# Nanobody substitutions against a SaV-like protein

The target was a SaV-like protein, or possibly one domain of it.

Target sequence: MKAMDLDFDMALAAARLMESEGGSFAGHIARAFYVADSTNRERLLTAFDDLFCKFYRQYRIDQLTKGESK

The binder was a 125-residue nanobody, numbered sequentially rather than by an antibody scheme.

Starting sequence: EVQLVESGGGLVQPGGSLRLSCAASGVKYRAEIVGWFRQAPGKGREFVATHLWSSSDERTNYADSVKGRFTISRDNAGNSVYLQMNSLRAEDTAVYYCLFDVRISRTPADYTNYWGQGTQVTVSS

The two are predicted to dock like this:
């Protein structure tokens, strides 16, 4: 899976975790993603593919492990 | 059709060990996330362990109540997942369910959850 395969809501879920649970660099990338236009979002997702994918996988784990039946 | 079959449950005394297995069939793509959950009588299903394996990203997570006692693993093909349970306690008594978060199509990021039918673990003297 590539970060470019994430739709906007999926990429935003990853970015929120980058900000809340990542280091300061990941947090700055997330903040850039929040304000980027579509062209710059694609640049960020391409440049930081591994970072966005890592935190989207964390988001999936969090959804499974919240202790709520879903 | 994807099917998951748990095995290895049983009755064991406190301090004992059990090894649970979960075999998946009908899986077209190796699951990135597999895990174990449990449900005690009268309670909701709770997280026990997960194993994430995607390219270079490999992580395990455990519930605080089982850390240091339980170990999740899977075979190299990723079609079977295991839970080694050591130093078992009465509060570990539950039905244990395996989980596979499976890619279901060629569409990227198209995942769904499959659950096994459960295997009973009873820890009693």
């Amino acid at each position: 899976m590539k970060a470019m395969d994430l739709d906007f809501d999926m990429a935003l879920a990853a970015a929120r975790l980058m900000e809340s649970e990542g280091g300061s660099f990941a947090g700055h990338i997330a903040r850039a993603f929040y304000v980027a236009d579509s062209t710059n979002r694609e640049r960020l997702l391409t440049a930081f593919d591994d970072l966005f994918c890592k935190f989207y996988r964390q988001y999936r784990i969090d959804q499974l492990t919240k202790g709520e039946s879903k | 059709e994807v099917q998951l079959v748990e095995s290895g449950g049983g009755l064991v005394q406190p301090g004992g060990s059990l090894r649970l297995s979960c075999a998946a069939s009908g899986v077209k793509y190796r699951a990135e996330i597999v895990g174990w959950f449990r449900q005690a009588p009268g309670k909701g299903r709770e997280f026990v362990a997960t194993h994430l394996w995607s390219s270079s990203d490999e992580r395990t997570n455990y519930a605080d109540s089982v850390k240091g006692r339980f170990t999740i693993s899977r075979d190299n093909a990723g079609n079977s997942v295991y839970l080694q349970m050591n130093s078992l306690r009465a509060e570990d008594t539950a039905v244990y369910y395996c989980l596979f978060d499976v890619r279901i199509s060629r569409t990227p990021a198209d995942y769904t959850n499959y659950w096994g039918q459960g295997t009973q673990v009873t820890v009693s003297s």

The site combined a target helix bearing K54, R57, Q58, R60, I61, L64 and T65 with the target's N-terminal segment. Initially, CDR1, CDR2 and the framework lay against the helix, while CDR3 reached both regions. All structures and outcomes here were predicted by computation, and none was measured.

Each candidate was compared with the parent sequence, the best design up to that point. Residues below belong to the binder unless marked as the target's.

## D101Q

In CDR3, D101 formed a salt bridge with target R60. Glutamine gave a better predicted binder and was kept. Q101 hydrogen-bonded to the same arginine, suggesting that a neutral polar partner sufficed, perhaps because it cost less to bury.

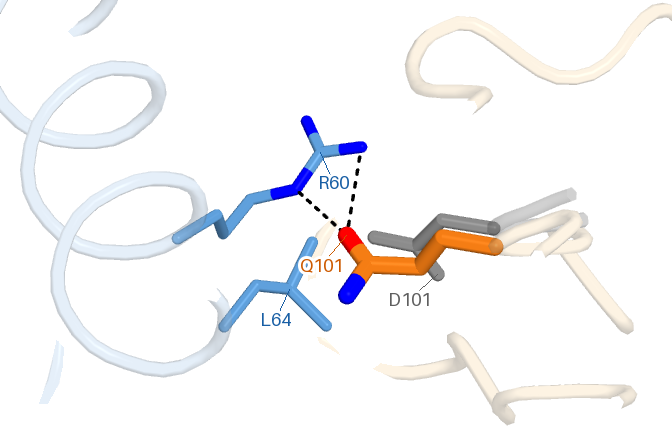
D101Q beside target R60 and L64, with the old side chain gray, the new one orange and target residues blue. Here and below, any dashes link polar atoms that lie close in one sampled model; the description keeps to bonds found in a majority of the models.

## S54G + A109Y

S54 in CDR2 rested against target R57, and A109 in CDR3 against target M10. This candidate was a poorer predicted binder. G54 only grazed the arginine, while Y109 still met the methionine. Lost packing, added flexibility or tyrosine's bulk could each have been responsible.

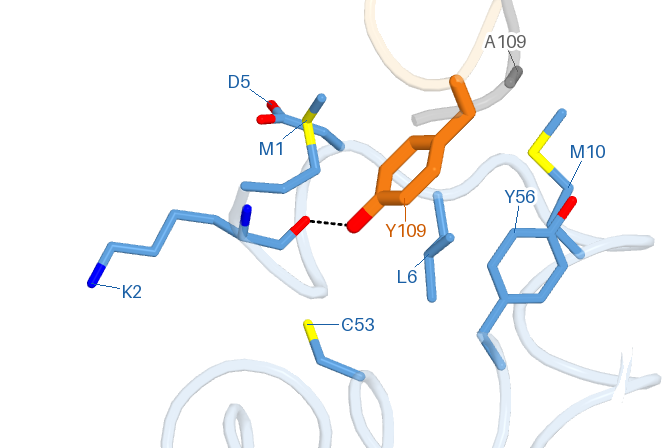
A109Y among target M1, D5, L6, M10 and Y56.

## D57A + A109L

Binder D57 packed against target R57 and formed a salt bridge with it; A109 touched target M10. The pair produced a far poorer predicted binder that could not be placed reliably. Losing the charge pair or crowding position 109 may have disrupted the fit.

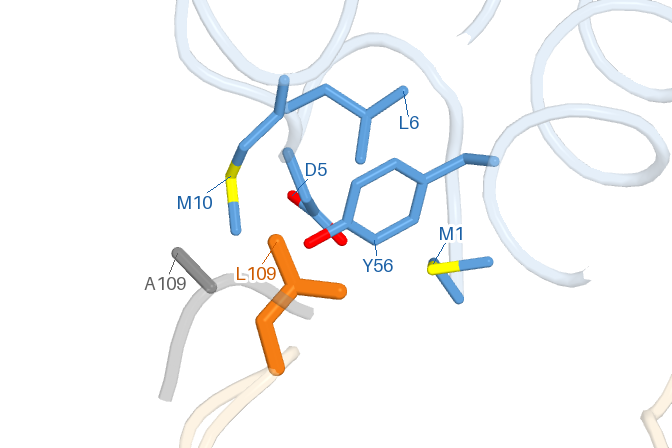
A109L near target M1, D5, L6, M10 and Y56.

## R103Q

R103 in CDR3 had no consistent target contact. Predicted binding was essentially unchanged, and the parent sequence stayed. Q103 found no steady partner either, consistent with a peripheral position.

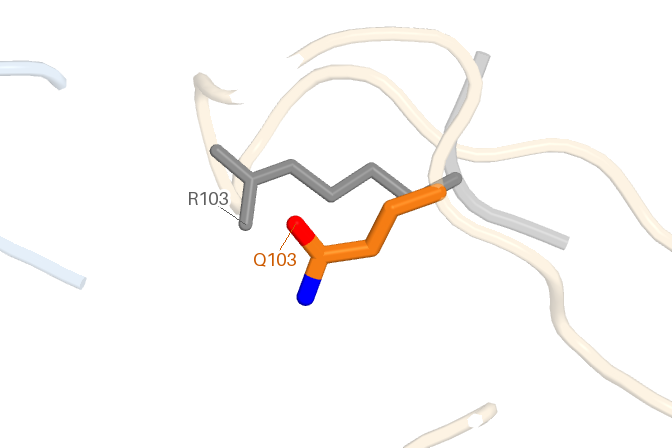
R103Q, with no target residue close enough to draw.

## S54T + S56T + Q101N + Y111F

S54 touched target R57, S56 lacked a steady partner, and Q101 and Y111 both engaged target R60. Together, these conservative substitutions made a poorer predicted binder. Both threonines only brushed target R57, while N101 and F111 preserved their positions' contacts. Looser CDR2 packing was one possible cause.

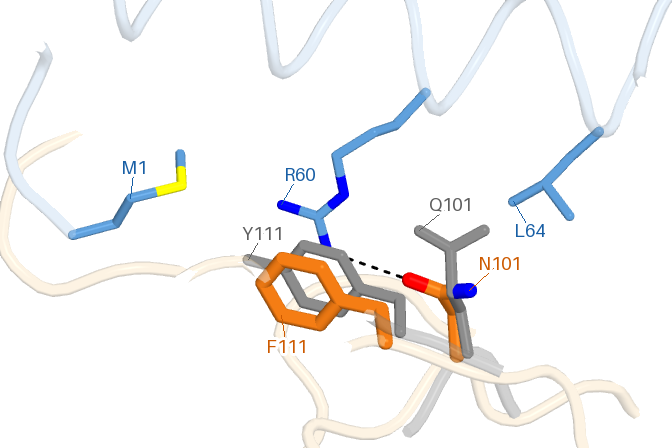
Y111F and Q101N with target M1, R60 and L64.

## T50Q + L52W + D57E + R59D

In CDR2, T50 grazed target I61 and T65, L52 lay against target R57 and I61, and D57 paired with target R57. R59 hydrogen-bonded to target Q58 and the target K54 backbone, despite sitting near positively charged target R57.

The result was a far poorer predicted binder with no dependable placement. Larger side chains may have crowded the helix, and short aspartate probably could not reproduce arginine's hydrogen bonds.

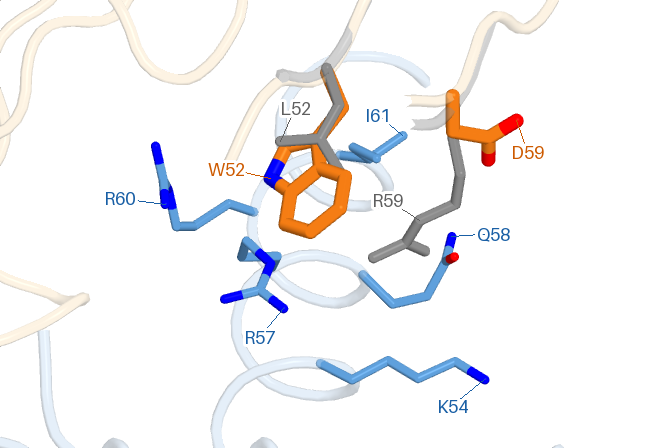
R59D and L52W laid onto the parent's pose, beside target K54, R57, Q58, R60 and I61.

## A109P + Y111F

A109 contacted target M10, and Y111 leaned on target R60. A better predicted binder emerged, and both substitutions were carried forward. P109 nestled among target M1, D5, L6 and M10, while F111 stayed against the arginine. P108 shifted from target D5 to target M10, and R103 reached target M1. Proline's compact ring may have filled this patch while stiffening the loop, though its contribution was not isolated here.

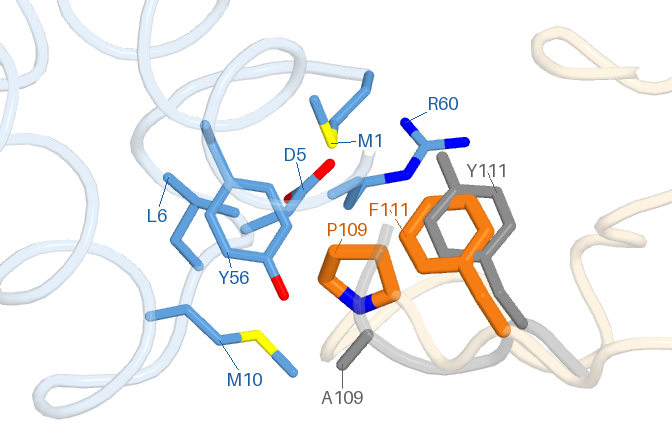
A109P and Y111F with target M1, D5, L6, M10 and R60.

## R59K + R103T + F111L + N113D

R59 hydrogen-bonded to target K54 and Q58, R103 touched target M1, F111 met target R60, and N113 skimmed target L64. Replacing all four gave a far poorer predicted binder, whose position was uncertain. Loss of R59's branched hydrogen-bonding group or F111's flat ring might have mattered.

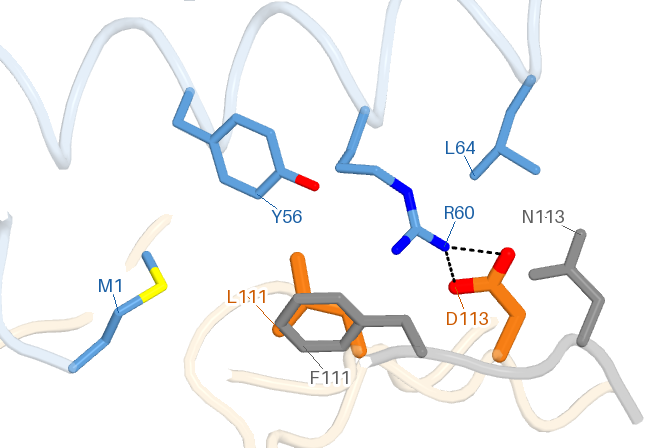
F111L and N113D near target M1, Y56, R60 and L64.

## L52I + S54T + T107R + D110R

L52 contacted target R57 and I61, and S54 target R57. T107 grazed target D5, while D110 had no steady partner. This candidate was a better predicted binder and became the parent sequence.

I52 and T54 preserved the packing, and I33, T50 and R59 gained helix contacts. R107 formed a salt bridge with target D5; R110 formed one with target D7 and touched target M10. Complementing the acidic N-terminal segment plausibly helped, as might the closer fit along the helix.

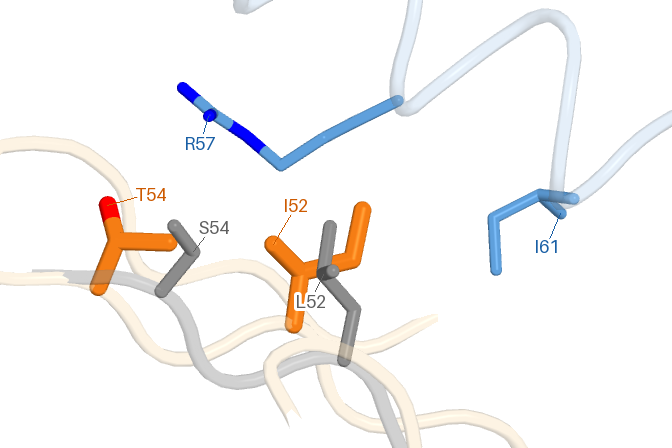
L52I and S54T against target R57 and I61.

## R103L + P108N

R103 now only brushed target M1, while P108 rested on target M10. The substitutions yielded a poorer predicted binder. L103 had no steady contact. N108 made a backbone-to-backbone hydrogen bond with target D5, but R107 lost its packing there and R110 lost its hold on target D7 and M10. Proline may have been positioning these neighbors.

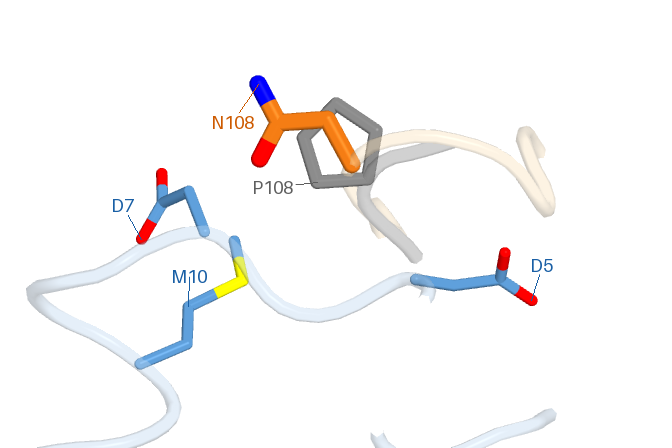
P108N beside target D5, D7 and M10.

## R103Q + T112K

R103 lightly touched target M1, and T112 had no consistent contact. The pair made a better predicted binder and was retained. Neither new residue gained a contact; R106 acquired a salt bridge with target D5, while R110 loosened from target D7 and M10. R103Q's earlier neutrality pointed tentatively to T112K, but the background had changed and the contacts did not clearly explain the gain.

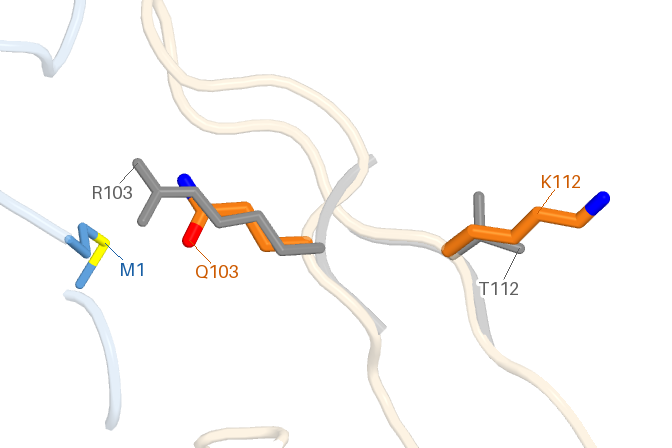
R103Q and T112K with target M1.

## L99M

L99 in CDR3 lay against target L64. Methionine gave a comparable predicted binder and was not adopted. It kept that contact, suggesting that either hydrophobic side chain could serve.

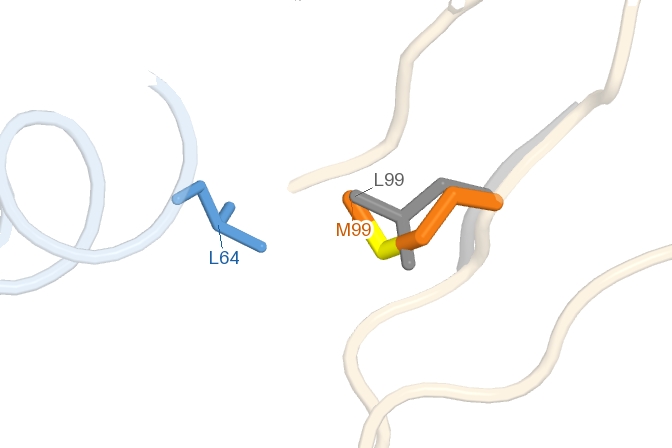
L99M beside target L64.

## I33S + P109F

I33 in CDR1 covered target R60 and I61, and P109 sat among target M1, D5, L6 and M10. A far poorer predicted binder resulted. S33 merely grazed target R60. F109 traded target M10 for target Y56 and added a backbone hydrogen bond to target D5, while P108 also left target M10. Lost hydrophobic cover or a displaced loop apparently outweighed the gains, which included R110's restored salt bridge.

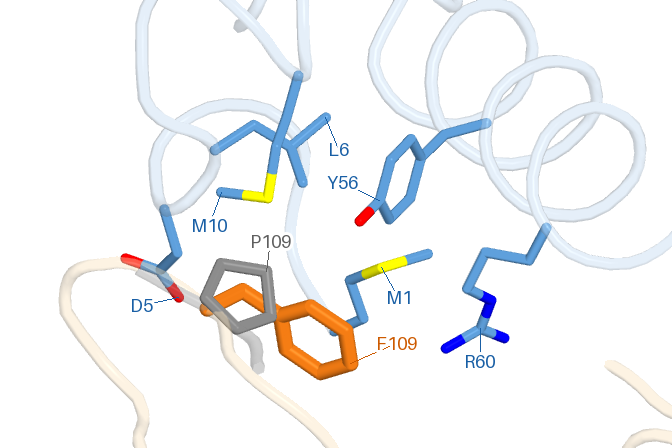
P109F among target M1, D5, L6, M10 and Y56.

## I52M

I52 packed against target R57 and I61. With methionine, the candidate was a poorer predicted binder. Those contacts survived, but E32 lost a salt bridge to target R57, and T50 and R59 lost packing on target I61 and K54, respectively. A branched side chain may have supported the surrounding fit better.

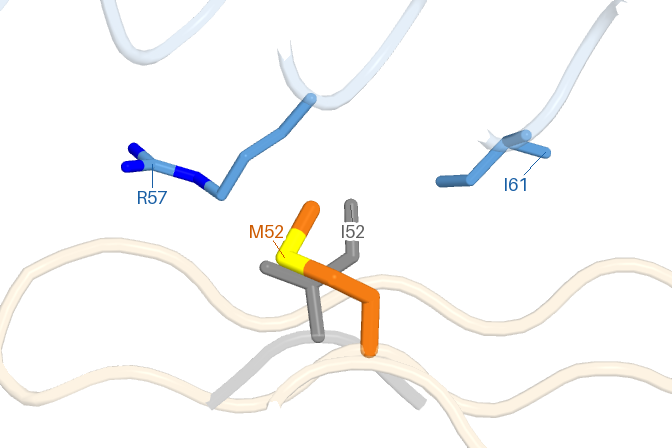
I52M against target R57 and I61.

## R106W + R110K

R106 formed a salt bridge with target D5, and R110 skimmed target D7 and M10. Predicted binding stayed about level, so the parent sequence stood. W106 only brushed target D5, and K110 had no steady contact. The bridge seemed dispensable, perhaps because R107 already paired with that aspartate.

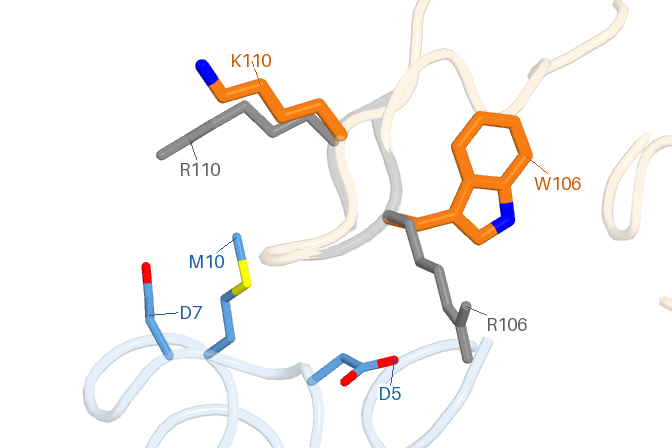
R106W and R110K near target D5, D7 and M10.

## D57T + L99N

D57 paired with target R57, and L99 covered target L64. This combination was a poorer predicted binder. Both replacements scarcely reached their partners, and E32, I33 and I52 lost helix contacts, although I33 and the framework gained others. Removing a charge pair and a hydrophobic contact may have shifted the binder on the helix.

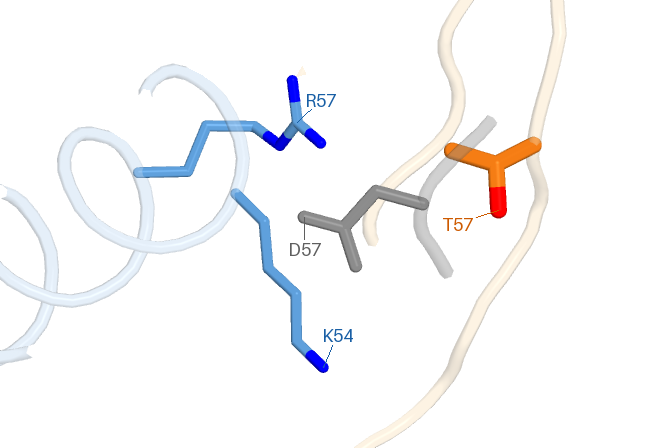
D57T beside target K54 and R57.

## L99E + Q101M

L99 touched target L64, while Q101 hydrogen-bonded to target R60. The candidate proved a far poorer predicted binder, without a reliable binding geometry. A charge beside the target's leucine was probably costly, and methionine was unlikely to replace glutamine's hydrogen bond.

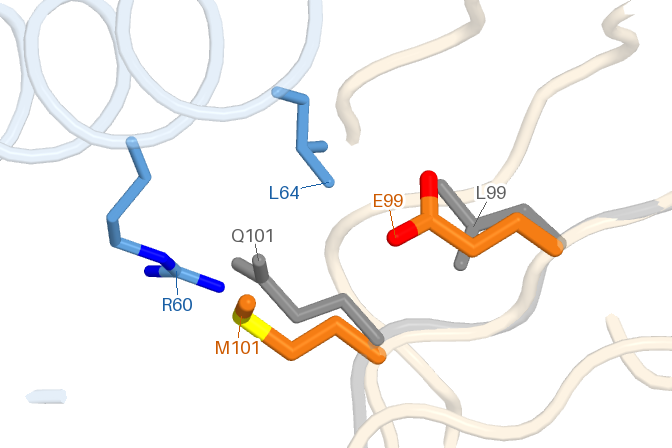
Q101M and L99E with target R60 and L64.

## P109T

P109 contacted target M1, D5, L6 and M10. This substitution alone made a far poorer predicted binder. T109 kept all but target L6, yet its neighbors rearranged: P108 moved from target M10 to target D5, where R106 lost its salt bridge and R107 its packing. Proline therefore appeared to organize the loop.

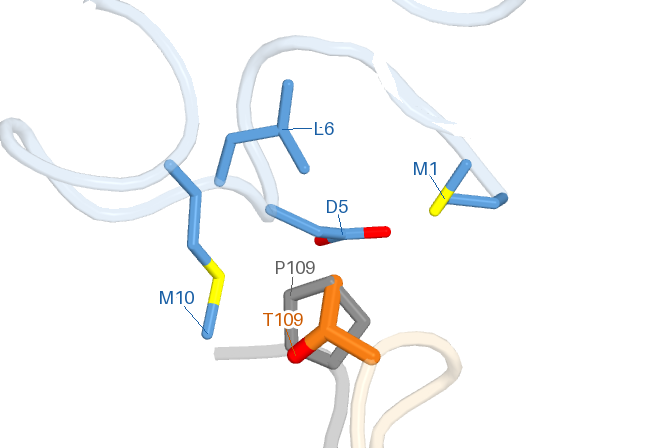
P109T among target M1, D5, L6 and M10.

## The final design

The best design came from the R103Q + T112K candidate and was a far better predicted binder than the start. Its confidently modelled interface carried L52I + S54T + D101Q + R103Q + T107R + A109P + D110R + Y111F + T112K in or around it.

Final sequence: EVQLVESGGGLVQPGGSLRLSCAASGVKYRAEIVGWFRQAPGKGREFVATHIWTSSDERTNYADSVKGRFTISRDNAGNSVYLQMNSLRAEDTAVYYCLFQVQISRRPPRFKNYWGQGTQVTVSS

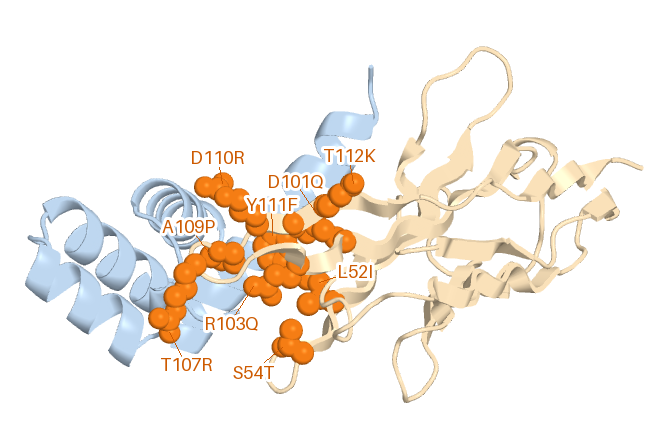
The final complex, with the target pale blue, the binder pale orange and side chains differing from the start as orange spheres.

## What this target wants from a binder

Along the helix, the predictions favored hydrophobic cover for target I61, L64 and T65: branched I33 and I52, framework F37 and F47, and leucine or methionine at 99. Target R57 and R60 were best served by acidic E32 and D57, neutral polar Q101 and an aromatic ring at 111. R59 supplied hydrogen bonds to target Q58 and the target K54 backbone. Several of these preferences rested on grouped substitutions, and E32, F37 and F47 were never varied.

At the N-terminal segment, the predictions favored proline at 109 most clearly, with P108 against target M10 and R107 facing target D5. Positions 103, 106 and 110 appeared more tolerant.

The predictions argued against threonine or bulky residues at 109 and methionine at 52. Less directly, they disfavored polar residues at 33 or 99 and replacing D57 or R59.